Q: How can a nanobody grip a surface that mixes exposed hydrophobic side chains with charges of both signs? The target is an integrase DNA-binding domain-containing protein from Sphingomonadaceae.

Target sequence: MLTDAAVRRIKPRDKAFKTQDMHGMYLLVQPGGGRYWRWDYRHDGKRGTVALGVYPNVSLKEARERRENARKLLEKGINPSSYGKLTRGVAAFRPEIRSPPSPTNG

Starting nanobody: QVQLQESGGGLVQPGGSLRLSCIASGRTFSIFALGWFRQVPGKERTFVSGIVVIDGRIYYVNSVKGRFTISRDRAKNTVYLQMNSLKPEDTAVYYCAARNVDDMKNYWGQGTQVTVSS

A: It has to cover the greasy patches without leaving polar groups buried and unpaired. At the start, the binder's CDRs and some framework residues meet a target helix carrying E62, R66, N69, K72 and L73, and a loop carrying Y83 and F93. Numbering is sequential along each chain, not an antibody scheme. All structures and binding effects here are computed estimates that only experiments could confirm.

Q: Each design modifies the working design, the best so far. What does N106R do in CDR3?

A: It is strongly disfavored by the calculation. Binder N106 lies against target F93 and hydrogen-bonds to its backbone, whereas the mutant cannot be placed reliably. Arginine may be too long or too positive for this spot.

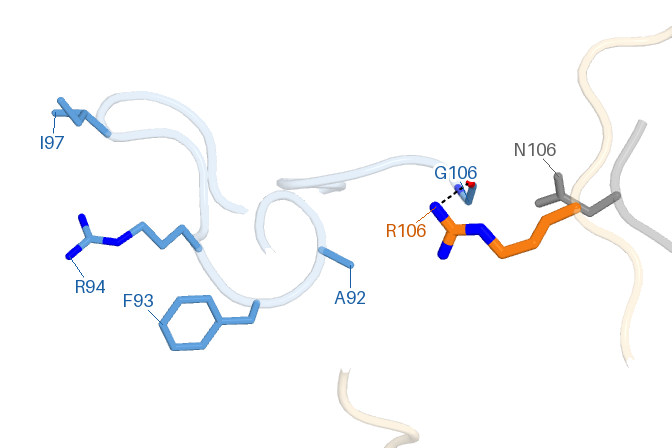
N106R near target F93 and R94, with the old side chain gray, the new one orange and target residues blue. Dashes in these pictures mark polar contacts in a single prediction; the discussion ignores those that don't recur across predictions.

Q: And R99H, in the same loop?

A: This is a far poorer predicted binder. Binder R99 rests on target F93, hydrogen-bonds to the F93 and R94 backbone and forms a salt bridge with E96. Histidine leaves the binding geometry uncertain, perhaps because it lacks arginine's reach and array of hydrogen-bond donors.

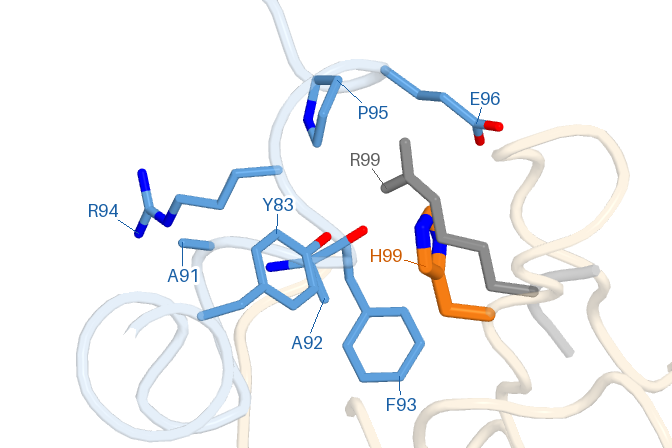
R99H beside target F93, R94 and E96.

Q: What about V53T in CDR2?

A: The calculation favors it, and it becomes the working design. Threonine adds a hydroxyl to a valine-like shape and keeps the backbone hydrogen bond to target R66. Elsewhere, binder R57 gains hydrogen bonds to the backbone of target P80 and Y83, and binder R99 gains one to Y83, so the benefit may be indirect.

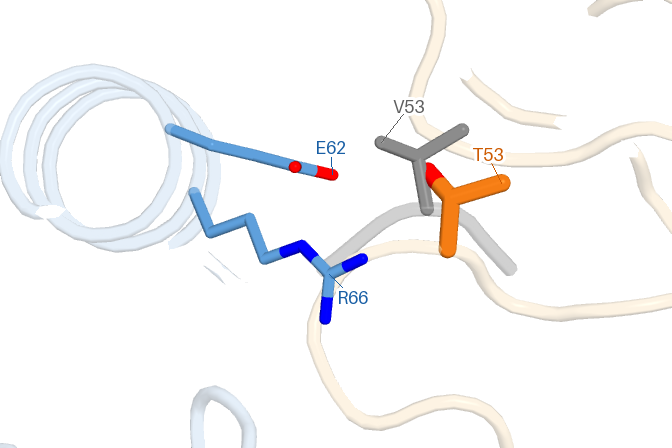
V53T with target E62 and R66.

Q: How does F29S/V52I/R57S fare, across CDR1 and CDR2?

A: Predicted binding is about the same, so the working design stays. Binder S29 retains the backbone hydrogen bond to target N69, and I52 settles against target G84. Binder S57 gives up arginine's bonds to the target P80 and Y83 backbone. Gains and losses may cancel, or each may matter little.

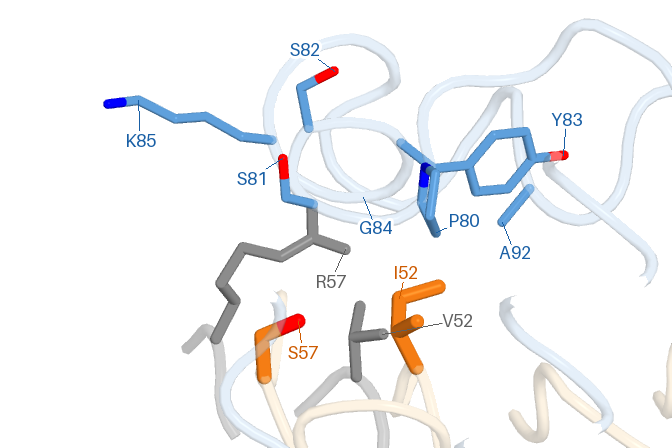
R57S and V52I near target P80, Y83 and G84.

Q: What happens with G56D in CDR2?

A: It is predicted to stabilize the complex and is carried forward. The glycine has no lasting contact, while aspartate forms a salt bridge with target R66. That pairing seems to outweigh the loss of binder T53's backbone bond to R66, and may offset the positive charge of framework R72 and R74 nearby.

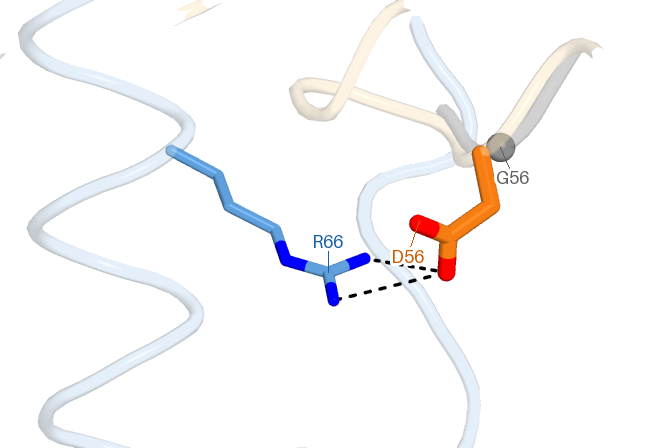
G56D with target R66.

Q: And S30T/A98Y/V101T, in CDR1 and CDR3?

A: By the model, this design is much less likely to bind. Binder S30 and A98 only graze target N69 and F93 respectively, while V101 nestles among target N69, K72 and L73. The mutant has no dependable placement. A bulky tyrosine or a hydroxyl beside L73 could be responsible, but the effects cannot be separated.

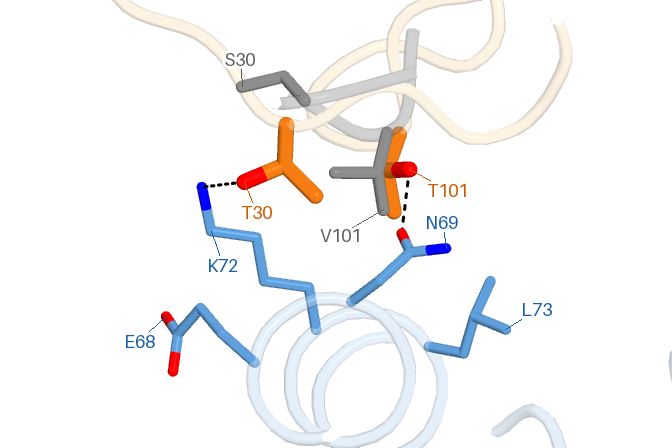
V101T and S30T near target N69, K72 and L73.

Q: What does R99W give?

A: It is predicted to destabilize the complex severely. Tryptophan contacts target L73, Y83, F93 and P95, but loses arginine's hydrogen bonds to Y83 and the F93 and R94 backbone. Together with histidine, this suggests that a ring cannot replace arginine's flexible reach and polar tip.

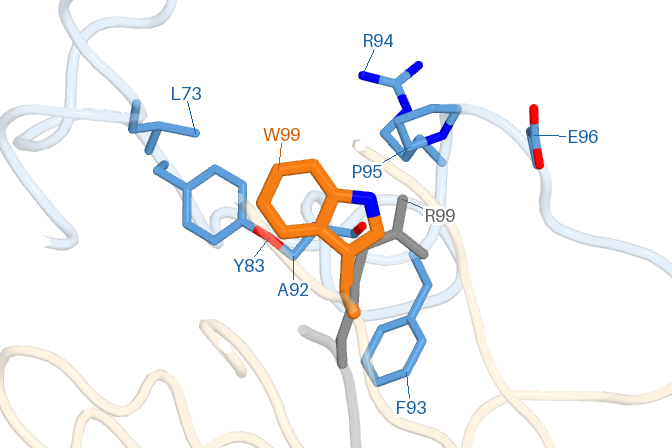
R99W among target L73, Y83, F93 and P95.

Q: How about D55G in CDR2?

A: The calculation disfavors it. Binder D55 only brushes target V50 and A51, and glycine is similarly peripheral. However, binder I54 loses target L73 and binder R74 loses a hydrogen bond to target N57, although T53 regains its bond to target R66. Glycine's flexibility may unsettle the loop.

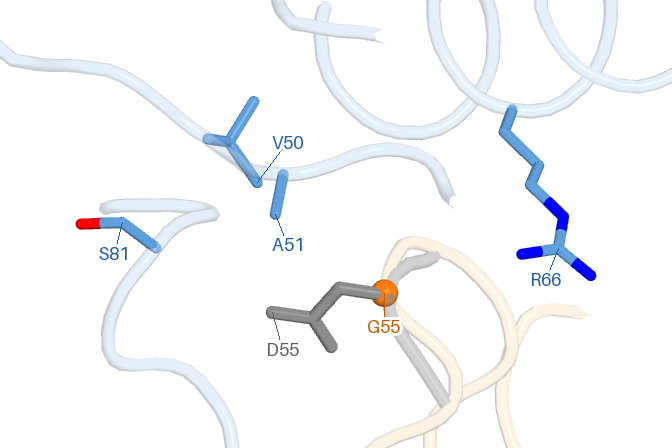
D55G near target V50, A51 and R66.

Q: And its neighbor, I54N?

A: The result is a much poorer predicted binder. Isoleucine sits against target N69, A70 and L73, whereas asparagine makes only glancing contacts and no longer reaches L73. A polar amide probably suits this nonpolar patch of helix badly.

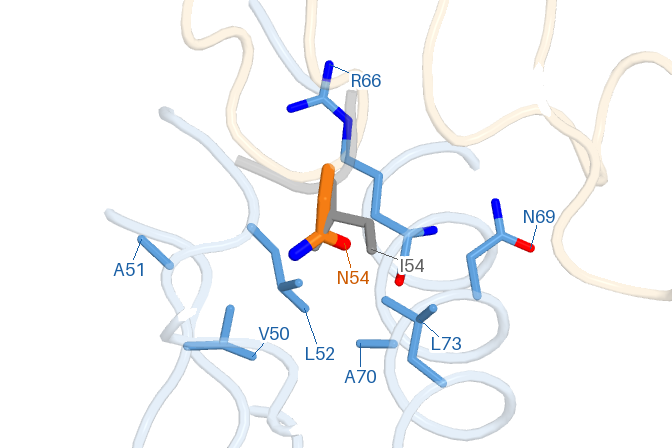
I54N facing target N69, A70 and L73.

Q: What does V101L do in CDR3?

A: It is heavily disfavored by the calculation. Leucine keeps valine's contacts with target N69, K72 and L73 and adds K76, but binder M104 loses L73. The longer side chain may crowd its neighbor, though the contacts hardly explain so large a penalty.

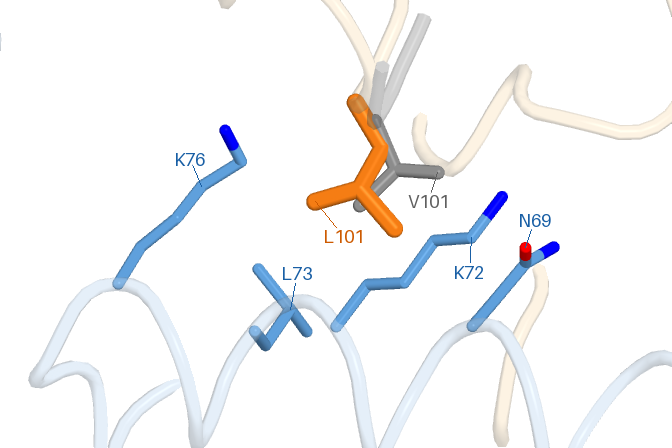
V101L against target N69, K72, L73 and K76.

Q: And K105R, further along CDR3?

A: The predicted stability of the complex is essentially unchanged, and the mutation is not kept. Lysine has no persistent partner, and arginine merely skims target S102 and T104, as befits a position at the margin.

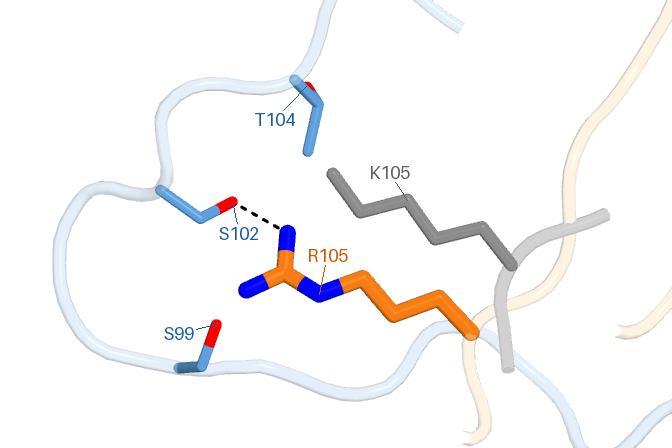
K105R near target S102 and T104.

Q: What about R57K in CDR2?

A: The calculation is indifferent, so arginine stays. Binder R57 hydrogen-bonds to the backbone of target P80, S81 and Y83, while lysine holds no steady contact. As with the serine design, losing these bonds carries no evident cost, possibly because water can satisfy the same groups.

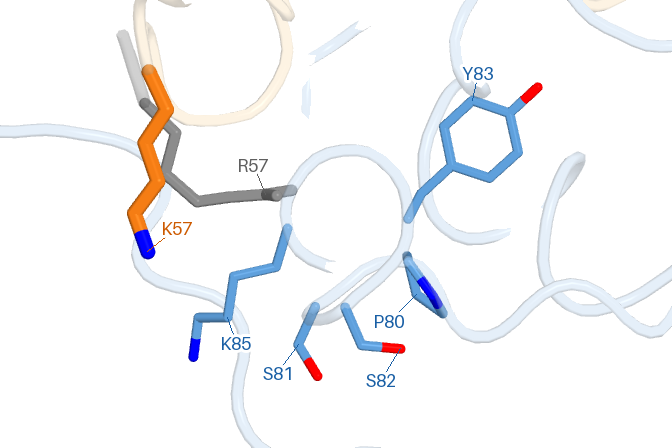
R57K beside target P80, S81 and Y83.

Q: How does F29L/G35S/N106T fare, in CDR1 and CDR3?

A: It is more likely to bind, by the model, and becomes the working design. Binder L29 keeps the backbone bond to target N69, and S35, like glycine, is only lightly in touch with target F93. Binder T106 gives up the bond to F93 and just approaches target R94 and E96. The binder shifts, bringing its M104 onto target I78 and its A97 and R99 off F93. No single mutation can take the credit, but asparagine's bond looks dispensable, so the earlier N106R penalty more likely reflects size or charge.

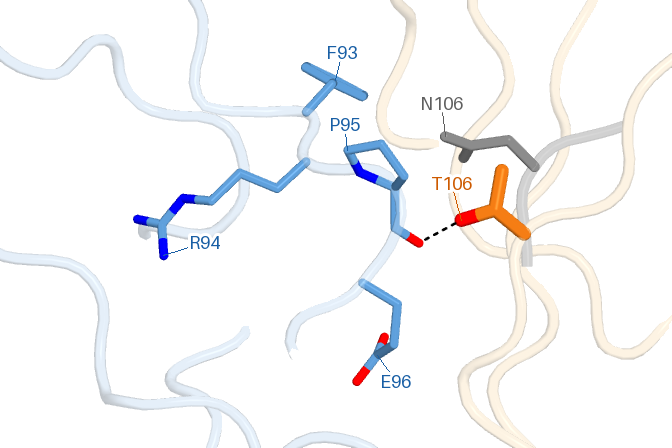
N106T near target F93, R94 and E96.

Q: And S30G/I31V/K105R?

A: It is neither a better nor a poorer predicted binder, and is set aside. Binder positions 30 and 31 in CDR1 graze target N69 before and after, and 105 stays free. Binder L29 gains target E65 while M104 loses target I78.

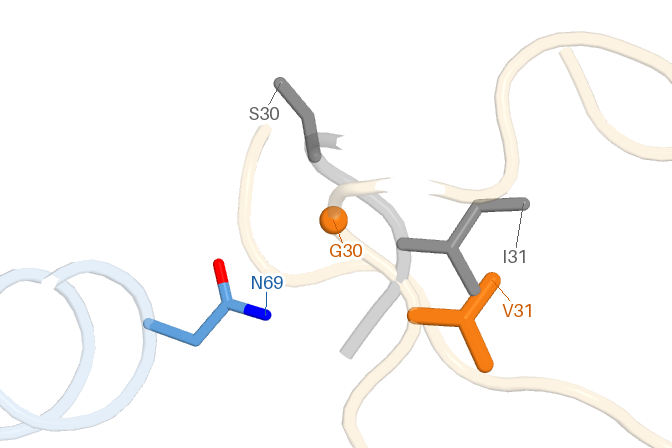
S30G and I31V with target N69.

Q: What does V101L do in this working design?

A: The model makes it far less likely to bind. Valine still contacts target N69, K72 and L73, but with leucine no trustworthy arrangement emerges. A penalty in both backgrounds suggests that space here is tight.

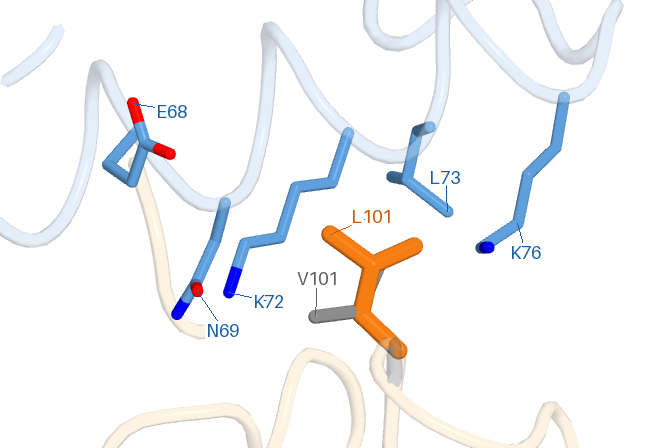
V101L, laid onto the earlier design's pose, near target N69, K72 and L73.

Q: How about F32M in CDR1?

A: Predicted binding hardly changes, and phenylalanine stays. Methionine preserves the contacts with target L73 and Y83 and adds N69. As the binder shifts, its I54 gains target V50 and P80, while its M104 loses target L73 and I78. Hydrophobic bulk seems sufficient here, with or without a ring.

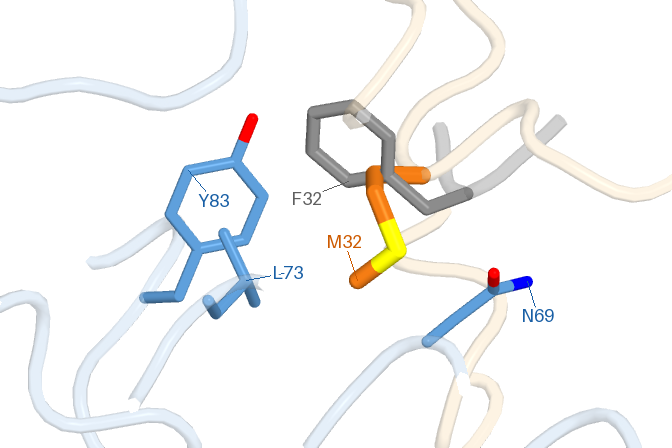
F32M with target N69, L73 and Y83.

Q: And V101F in CDR3?

A: It is predicted to destabilize the complex greatly. Valine's contacts with target N69, K72 and L73 give way to an uncertain placement. As with leucine, the extra bulk probably does not fit against the helix.

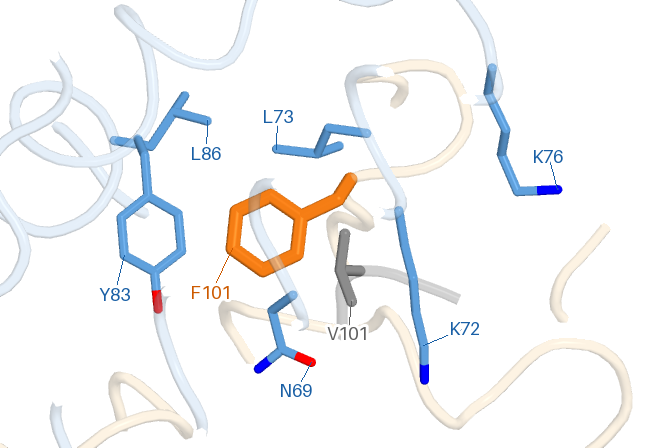
V101F near target N69, K72, L73 and K76.

Q: Which design is best overall?

A: The one carrying F29L/G35S/V53T/G56D/N106T. It is a far better predicted binder than the start, with a confidently modelled interface.

Final nanobody: QVQLQESGGGLVQPGGSLRLSCIASGRTLSIFALSWFRQVPGKERTFVSGIVTIDDRIYYVNSVKGRFTISRDRAKNTVYLQMNSLKPEDTAVYYCAARNVDDMKTYWGQGTQVTVSS

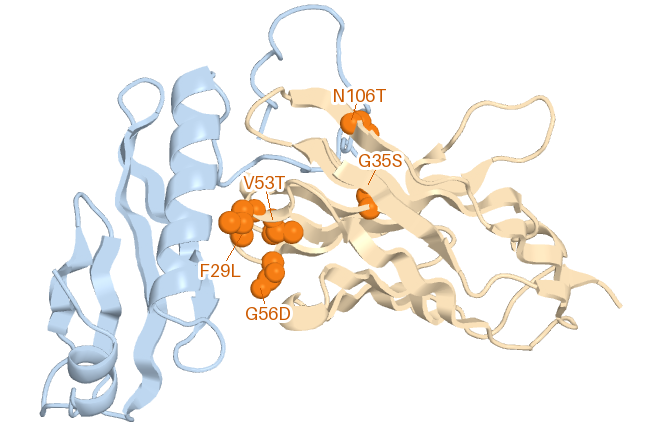
The final complex, with the target pale blue, the binder pale orange and side chains that differ from the start as orange spheres.

Q: What does this target want from a binder?

A: The predictions favor well-fitted hydrophobic side chains around target L73: isoleucine at binder position 54, compact valine at 101, and phenylalanine or methionine at 32. Binder M104 extends this patch, while A33, F47 and Y59 cover target F93, though these four are never varied.

Around that core, they favor arginine at binder 99, hydrogen-bonding to target Y83, threonine at 53, and aspartate at 56 opposite target R66. Binder D102 and R74 add salt bridges to target K72 and E62, also untested. Binder positions 30, 31, 57 and 105 appear tolerant of the changes tried.

The calculation argues against larger side chains at binder 101, a polar amide at 54, rings at 99, glycine at 55 and arginine at 106. At this site, predicted binding seems to depend more on fit and polar pairing than on simply touching more of the target.